Scientist: The target is the lysozyme inhibitor LprI-like N-terminal domain-containing protein from Catenovulum.

Target sequence: MKSISSFNYATVLLMFCYLVPSSALAESAKNKAKRLIAECENSTANHTAYAICLDETEKQINRELNAWILDAEDKLRAQVNKSGNESMLSEFKRANAHYDKFIESQCRSVFFQNLSSSEAASKFRACKITKTLQRIEQLKEESE

Starting minibinder: MLENMTEEQRQKLAKIMAKAALKKENGDKQKASDYIFDYITKEESPNNALVIDFIELVVKEIIK

In silico complex, binder last:
């Protein structure tokens, strides 16, 4: 009685391929931040150009954050219209305001921790990029 | 405004601002540094490429 084990083995492998999402390649916010910062380091020849690169990177990330916030607010507004629960939207708006202040405070702490070096300003900018990408990651996960 | 200044002009302004901040905060270096961060970021966008570098320059003058 020759086994059907080869069928089970091949079927299991094929089923695992089908069950694996098409992208385990999604880049974490931490790794994306490291990559974007490294791109600025590698593409610029001096400190001023590096600061400009990081500033433009942060501006792009802030535009993305705002888009994700607005998307979440629109979904919550629709739920408010159905339920009458205004707190769904107003507490989300308050949370985002607190998150903005939290990021600023964290990154100022990083700035002051690095004042003994020449890197305080660049460390502040890197912190803002990283923390803002982490917030975007949270909002994307909440929208799933 | 910062981008229109020479490095010498920025250094001179940083020394002036550091002295004023220390005077305002009665020589308290930490409070003077916090004041500078709040003041400059309120007057300038924190996303200006030179603003945080200028804050670093002022704060280093304060903590000397």
């Amino acid at each position: 009685m020759k086994s059907i084990s080869s069928f089970n083995y091949a079927t299991v492998l094929l089923m695992f391929c089908y069950l694996v999402p098409s992208s385990a390649l999604a880049e974490s916010a931490k790794n994306k931040a490291k990559r974007l910062i490294a791109e600025c380091e590698n593409s610029t020849a001096n400190h001023t150009a590096y600061a400009i690169c990081l500033d433009e990177t942060e501006k792009q990330i802030n535009r993305e954050l705002n888009a994700w916030i607005l998307d979440a607010e629109d979904k919550l507004r629709a739920q408010v219209n159905k339920s009458g629960n205004e707190s769904m939207l107003s507490e989300f708006k308050r949370a985002n305001a607190h998150y903005d202040k939290f990021i600023e405070s964290q990154c100022r702490s990083v700035f002051f921790q690095n004042l003994s070096s020449s890197e305080a300003a660049s460390k502040f900018r890197a912190c803002k990029i990283t923390k803002t990408l982490q917030r975007i990651e949270q909002l994307k996960e909440e929208s799933e | 405004m910062l981008e229109n200044m020479t490095e010498e002009q920025r250094q001179k302004l940083a020394k002036i601002m550091a002295k004023a901040a220390l005077k305002k905060e009665n020589g308290d270096k930490q409070k003077a540094s916090d004041y500078i961060f709040d003041y400059i970021t309120k007057e300038e966008s924190p996303n200006n490429a030179l603003v945080i570098d200028f804050i670093e320059l002022v704060v280093k003058e304060i903590i000397k």

Every structure and outcome here comes from a model's predictions, not from measurements at the bench.

The first mutant is F37A. In the binder's second helix, F37 rests against the target's R108, F111, F112 and F124. What happens with alanine there?

Colleague: It is a far poorer predicted binder, and the model can no longer place it reliably. A methyl group probably cannot fill the space the ring occupies among the target's phenylalanines. We keep the starting design.

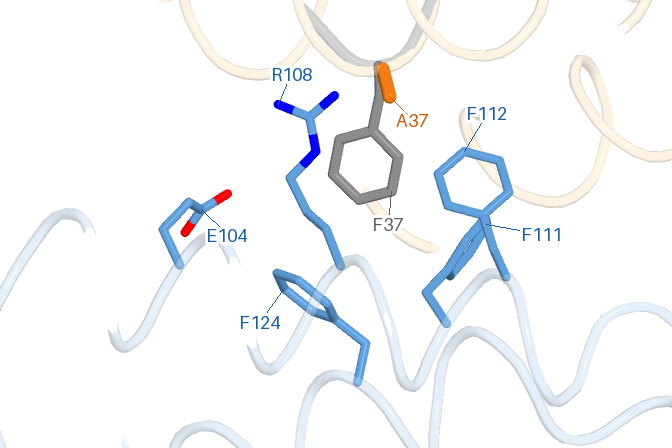
F37A overlaid on the starting pose near target R108, F111, F112 and F124, with the old side chain gray, the new one orange and target residues blue. These views use one predicted model apiece and draw its polar contacts as dashes; the text goes by what most predictions agree on, which may be fewer bonds.

Scientist: The binder's neighboring D38 forms a salt bridge with target R108. What about D38A?

Colleague: That is predicted to weaken binding, and the pose becomes uncertain. Alanine has no charge to offer the arginine, which suggests that the pairing helps hold this helix in place. D38 stays.

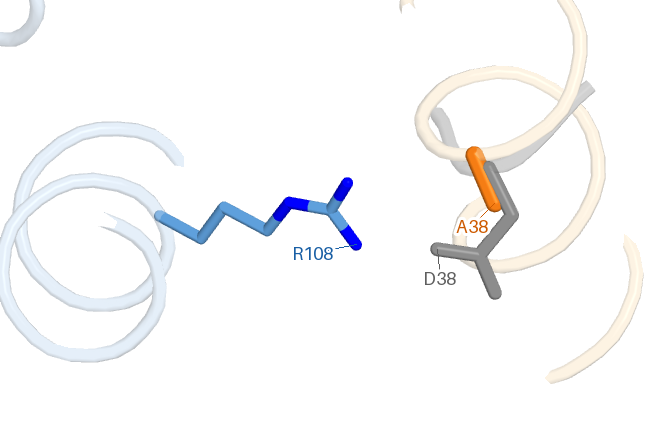
D38A beside target R108.

Scientist: Further along that helix, T41 has no consistent contact with the target. How does T41E fare?

Colleague: The modelled interaction gets stronger. E41 makes a salt bridge with target R108, which seems to outweigh the like charge of the target's nearby E104. Meanwhile, binder V59 takes over from I55 against target F111. This mutant becomes the working design.

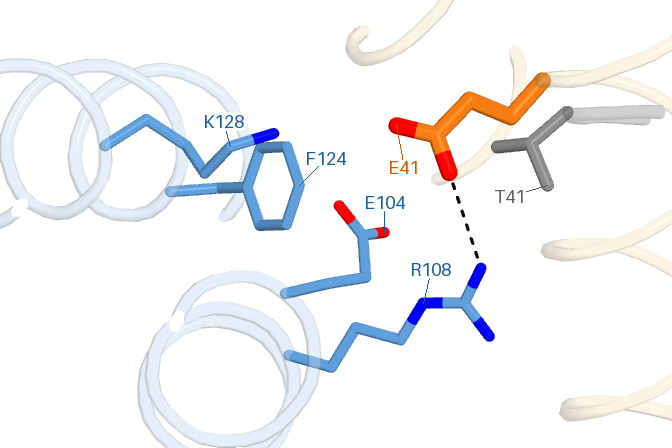
T41E with target E104, R108, F124 and K128.

Scientist: N26, in a binder loop, also lacks a lasting contact. Does N26K change anything?

Colleague: It is predicted to be neutral. The lysine finds no partner on the target either, so the added charge apparently matters little here. We leave it out.

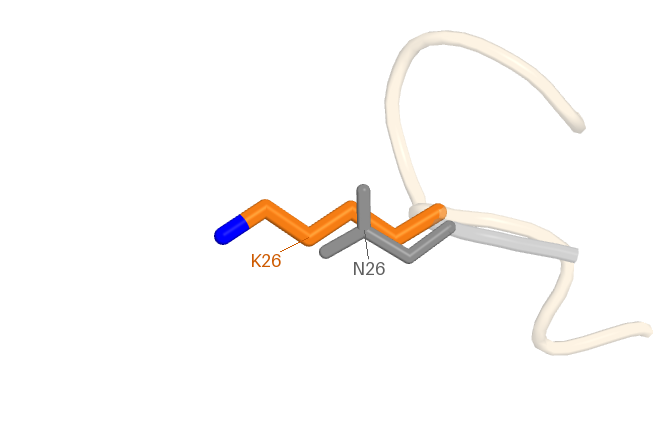
N26K, with no target residue near enough to show.

Scientist: Back at the binder's F37, which lies against the arginine and the phenylalanines, what does F37L do?

Colleague: It is predicted to be strongly deleterious, and no dependable pose emerges. Leucine is hydrophobic, but it is smaller and lacks a flat aromatic face. Taken with alanine, this suggests that the site needs the ring's size or shape, so we retain F37.

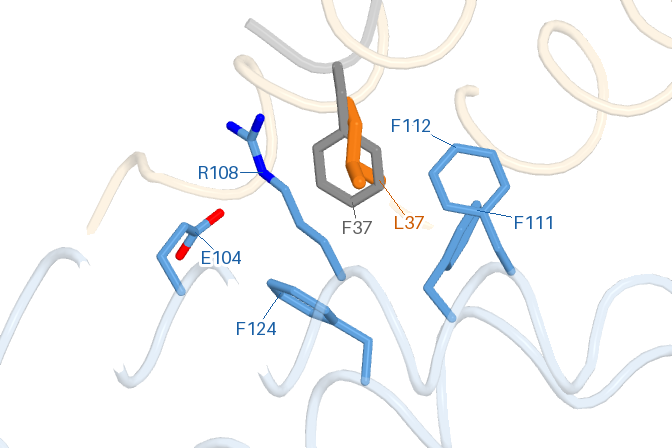
F37L among target E104, R108, F111, F112 and F124.

Scientist: In the binder's third helix, D53 hydrogen-bonds to target H47 and touches A121. What comes of D53W?

Colleague: The modelled interaction gets much weaker. Tryptophan lies against target A51 and A121, but the bond to H47 is gone. The binder's loop residue A49 also loses its contact with target D55 and its backbone hydrogen bond to R125. The bulky ring may displace that loop, and we do not adopt it.

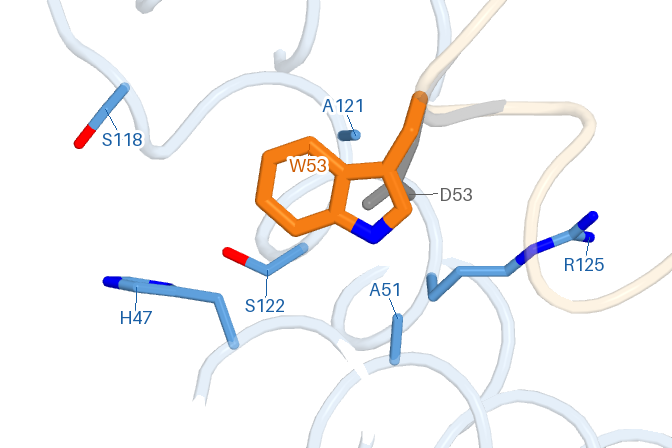
D53W near target H47, A51, A121 and R125.

Scientist: And D53L, a smaller hydrophobic replacement for the same aspartate?

Colleague: It is a poorer predicted binder too, though by less. Leucine touches target A51 and A121 without bonding to H47. Binder A49 gains a contact with target A51, and binder I63 with target L115, but the binder's A49 and I52 both lose their hold on target R125. Nonpolar packing seems a poor exchange for these interactions, so D53 remains.

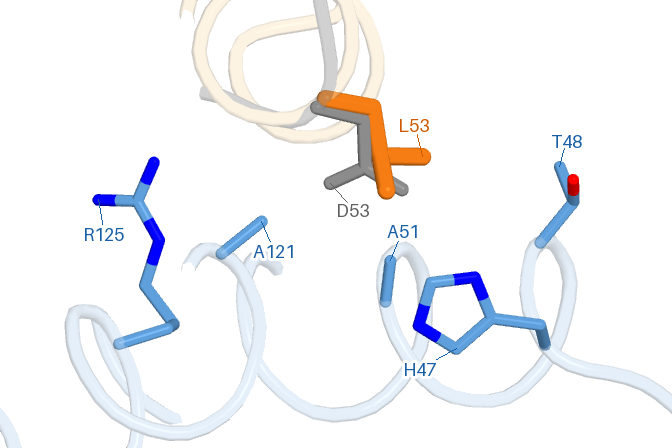
D53L with target H47, T48, A51, A121 and R125.

Scientist: The binder's V59, also in the third helix, sits against target F111 and L115. How about V59W?

Colleague: That substitution is predicted to weaken binding sharply, leaving no trustworthy pose to inspect. Tryptophan may simply be too large for a space that suits valine. The working design is unchanged.

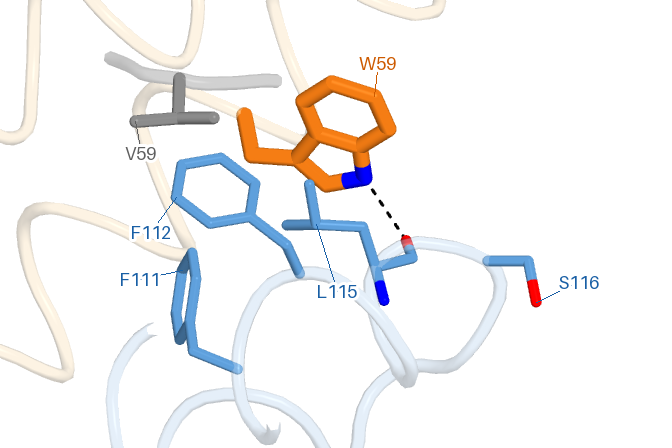
V59W near target F111, F112, L115 and S116.

Scientist: A turn earlier, binder E56 contacts target F111 and A120 and hydrogen-bonds to the backbone of A121. What does E56P give?

Colleague: A much poorer predicted binder, whose placement the model cannot settle. Proline cannot make the glutamate's hydrogen bond, and it tends to disrupt helices because it lacks a backbone amide hydrogen. Either effect could be responsible. We keep E56.

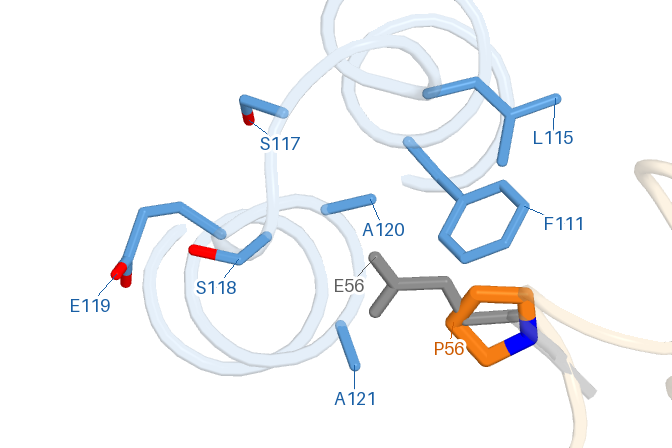
E56P beside target F111, A120, A121 and the loop from L115 to E119.

Scientist: E43, in the binder's second helix, makes no regular contact with the target. What if we reverse its charge with E43K?

Colleague: That is predicted to be beneficial. K43 has no steady partner on the target either, so the contacts do not explain the gain. It joins T41E in the working design.

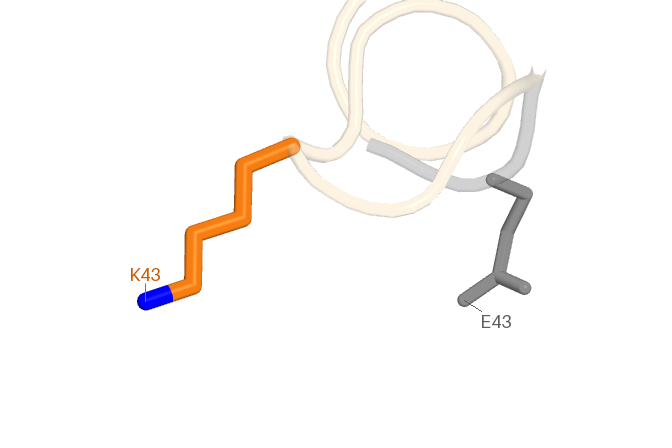
E43K, with the earlier binder overlaid on the new pose and no target residue close enough to draw.

Scientist: The binder's E41 pairs with target R108 while sitting near E104. How does E41Y compare?

Colleague: Predicted binding is about the same. Tyrosine gives up the salt bridge, but leans on target E104 and F124 and hydrogen-bonds to K128. Binder D34 now pairs with target R108, binder D38 sits near the like charge of target E104, and binder I55 replaces V59 against target F111. Gains and losses appear to balance, and we stay with E41.

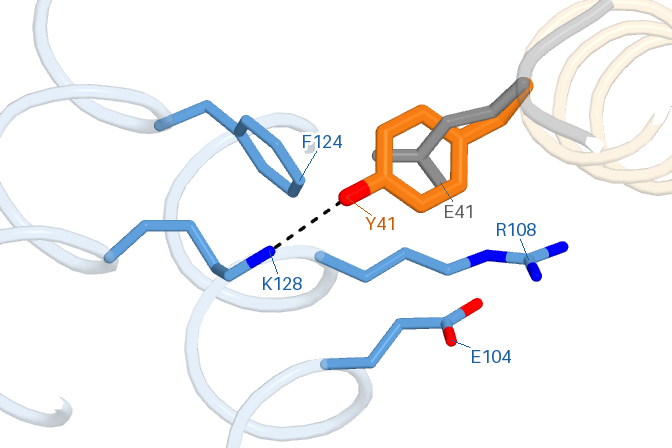
E41Y with target E104, R108, F124 and K128.

Scientist: With K43 in place, binder D53 still bonds to target H47 and touches A121. What does D53W do in this background?

Colleague: Again it is predicted to be strongly deleterious. This time the ring rests on target H47 and T48, without the hydrogen bond. Binder A49 shifts from target I52 to A51 and loses its backbone bond to R125, while the binder's own I52 leaves target F111. Each replacement for D53 costs the bonds to H47 and R125, which points to a need for a small polar residue. We keep the aspartate.

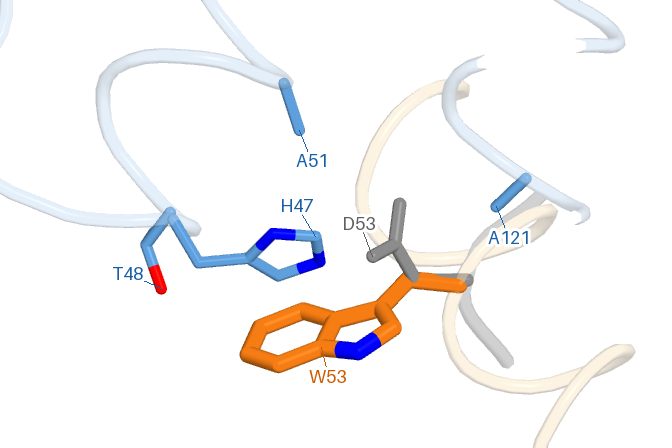
D53W near target H47, T48, A51 and A121.

Scientist: D34, in the binder's second helix, only grazes target R108. What is the effect of D34E?

Colleague: It is predicted to strengthen binding. The longer side chain just brushes target F112. Binder L50 gains a contact with target T48, while binder V59 and K60 lose theirs with target F112 and L115, respectively. A small shift in seating might contribute, but the contacts offer no clear reason. D34E goes into the working design.

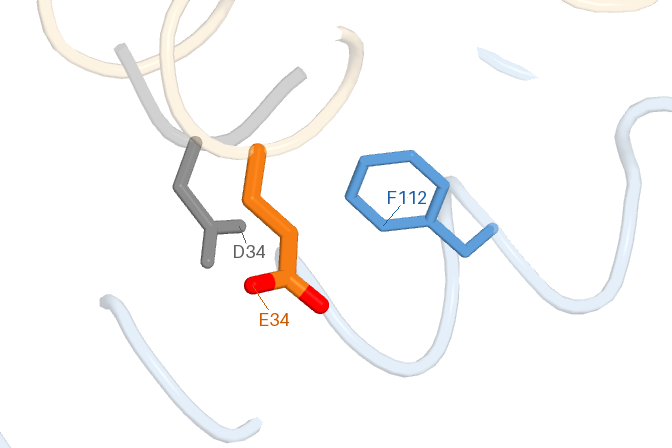
D34E beside target F112.

Scientist: Next to it, the binder's S33 is tucked against target F112. What about S33L?

Colleague: The modelled interaction becomes far weaker. Although leucine is larger and more hydrophobic, it hardly reaches F112, and binder K60 regains its contact with target L115. Perhaps only a small side chain lets the helix approach closely here. S33 stays.

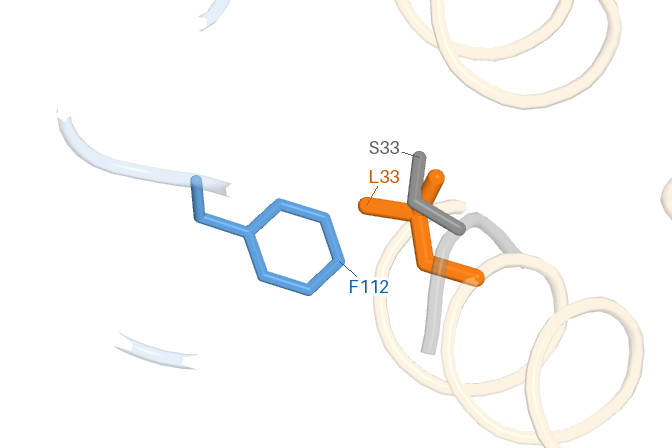
S33L beside target F112.

Scientist: How does E41F turn out, with a plain ring replacing the binder glutamate that pairs with target R108 near E104?

Colleague: It is a poorer predicted binder. Like tyrosine, phenylalanine lies against target E104 and F124, but it has no hydroxyl for K128. Binder E34 gains a hydrogen bond involving the backbone with target R108, while binder L50 and V59 lose target T48 and F111, respectively. The backgrounds differ, but the variants suggest that position 41 benefits from a polar group long enough to reach a basic residue. We hold on to E41.

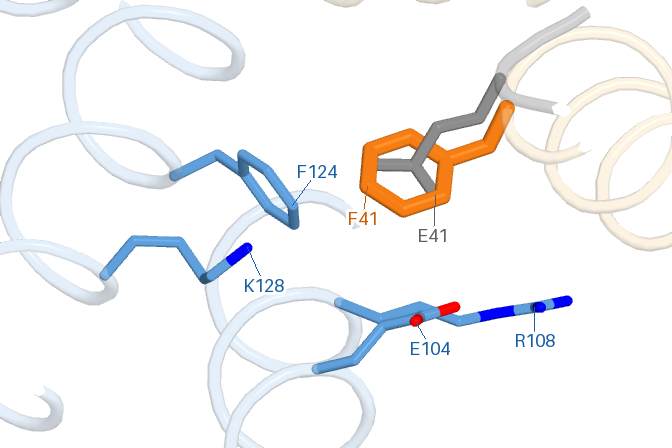
E41F with target E104, R108, F124 and K128.

Scientist: Near the end of the binder's third helix, I63 touches target L115. What happens with I63V?

Colleague: The predicted effect is neutral. Valine still reaches L115, while binder V59 picks up target F112 and binder K60 picks up L115. This edge of the interface seems to tolerate a slightly shorter hydrophobic side chain. We leave I63 as it is.

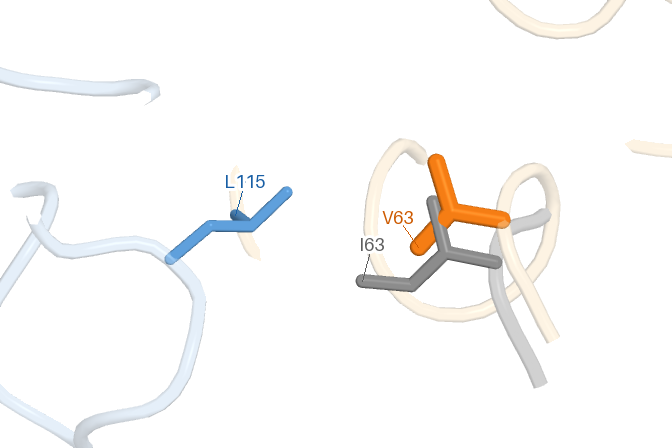
I63V beside target L115.

Scientist: Which design comes out best overall?

Colleague: The one carrying D34E, T41E and E43K. It is a far better predicted binder than the starting design, and its interface is modelled with confidence.

Final sequence: MLENMTEEQRQKLAKIMAKAALKKENGDKQKASEYIFDYIEKKESPNNALVIDFIELVVKEIIK

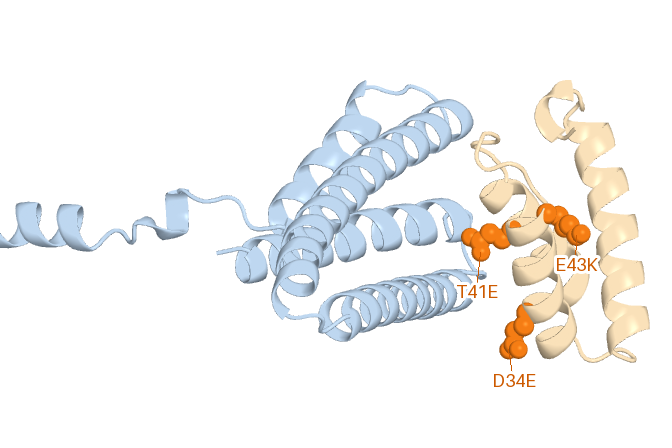
The final complex, with the target pale blue, the binder pale orange and the side chains changed by D34E, T41E and E43K as orange spheres.

Scientist: So what does this target want from a binder?

Colleague: The predictions favor phenylalanine at binder position 37, set against target R108, F111, F112 and F124. Beside it they favor acidic residues at 38 and 41 to pair with R108, although tyrosine does about as well at 41. They also favor a small residue at 33, next to target F112.

On the binder's third helix, they favor aspartate at 53 for target H47 and R125, glutamate at 56 for the backbone of target A121, and compact hydrophobic residues at 59 and 63 against target L115. The binder's A49 and I52 also sit in the interface, both contacting target R125, but neither is tested by substitution. E34 and K43 are preferred for reasons the contacts leave open.

The changes to avoid, by these predictions, are shrinking F37, removing the charge at 38, putting phenylalanine at 41, adding hydrophobic bulk at 33, 53 or 59, and placing proline at 56.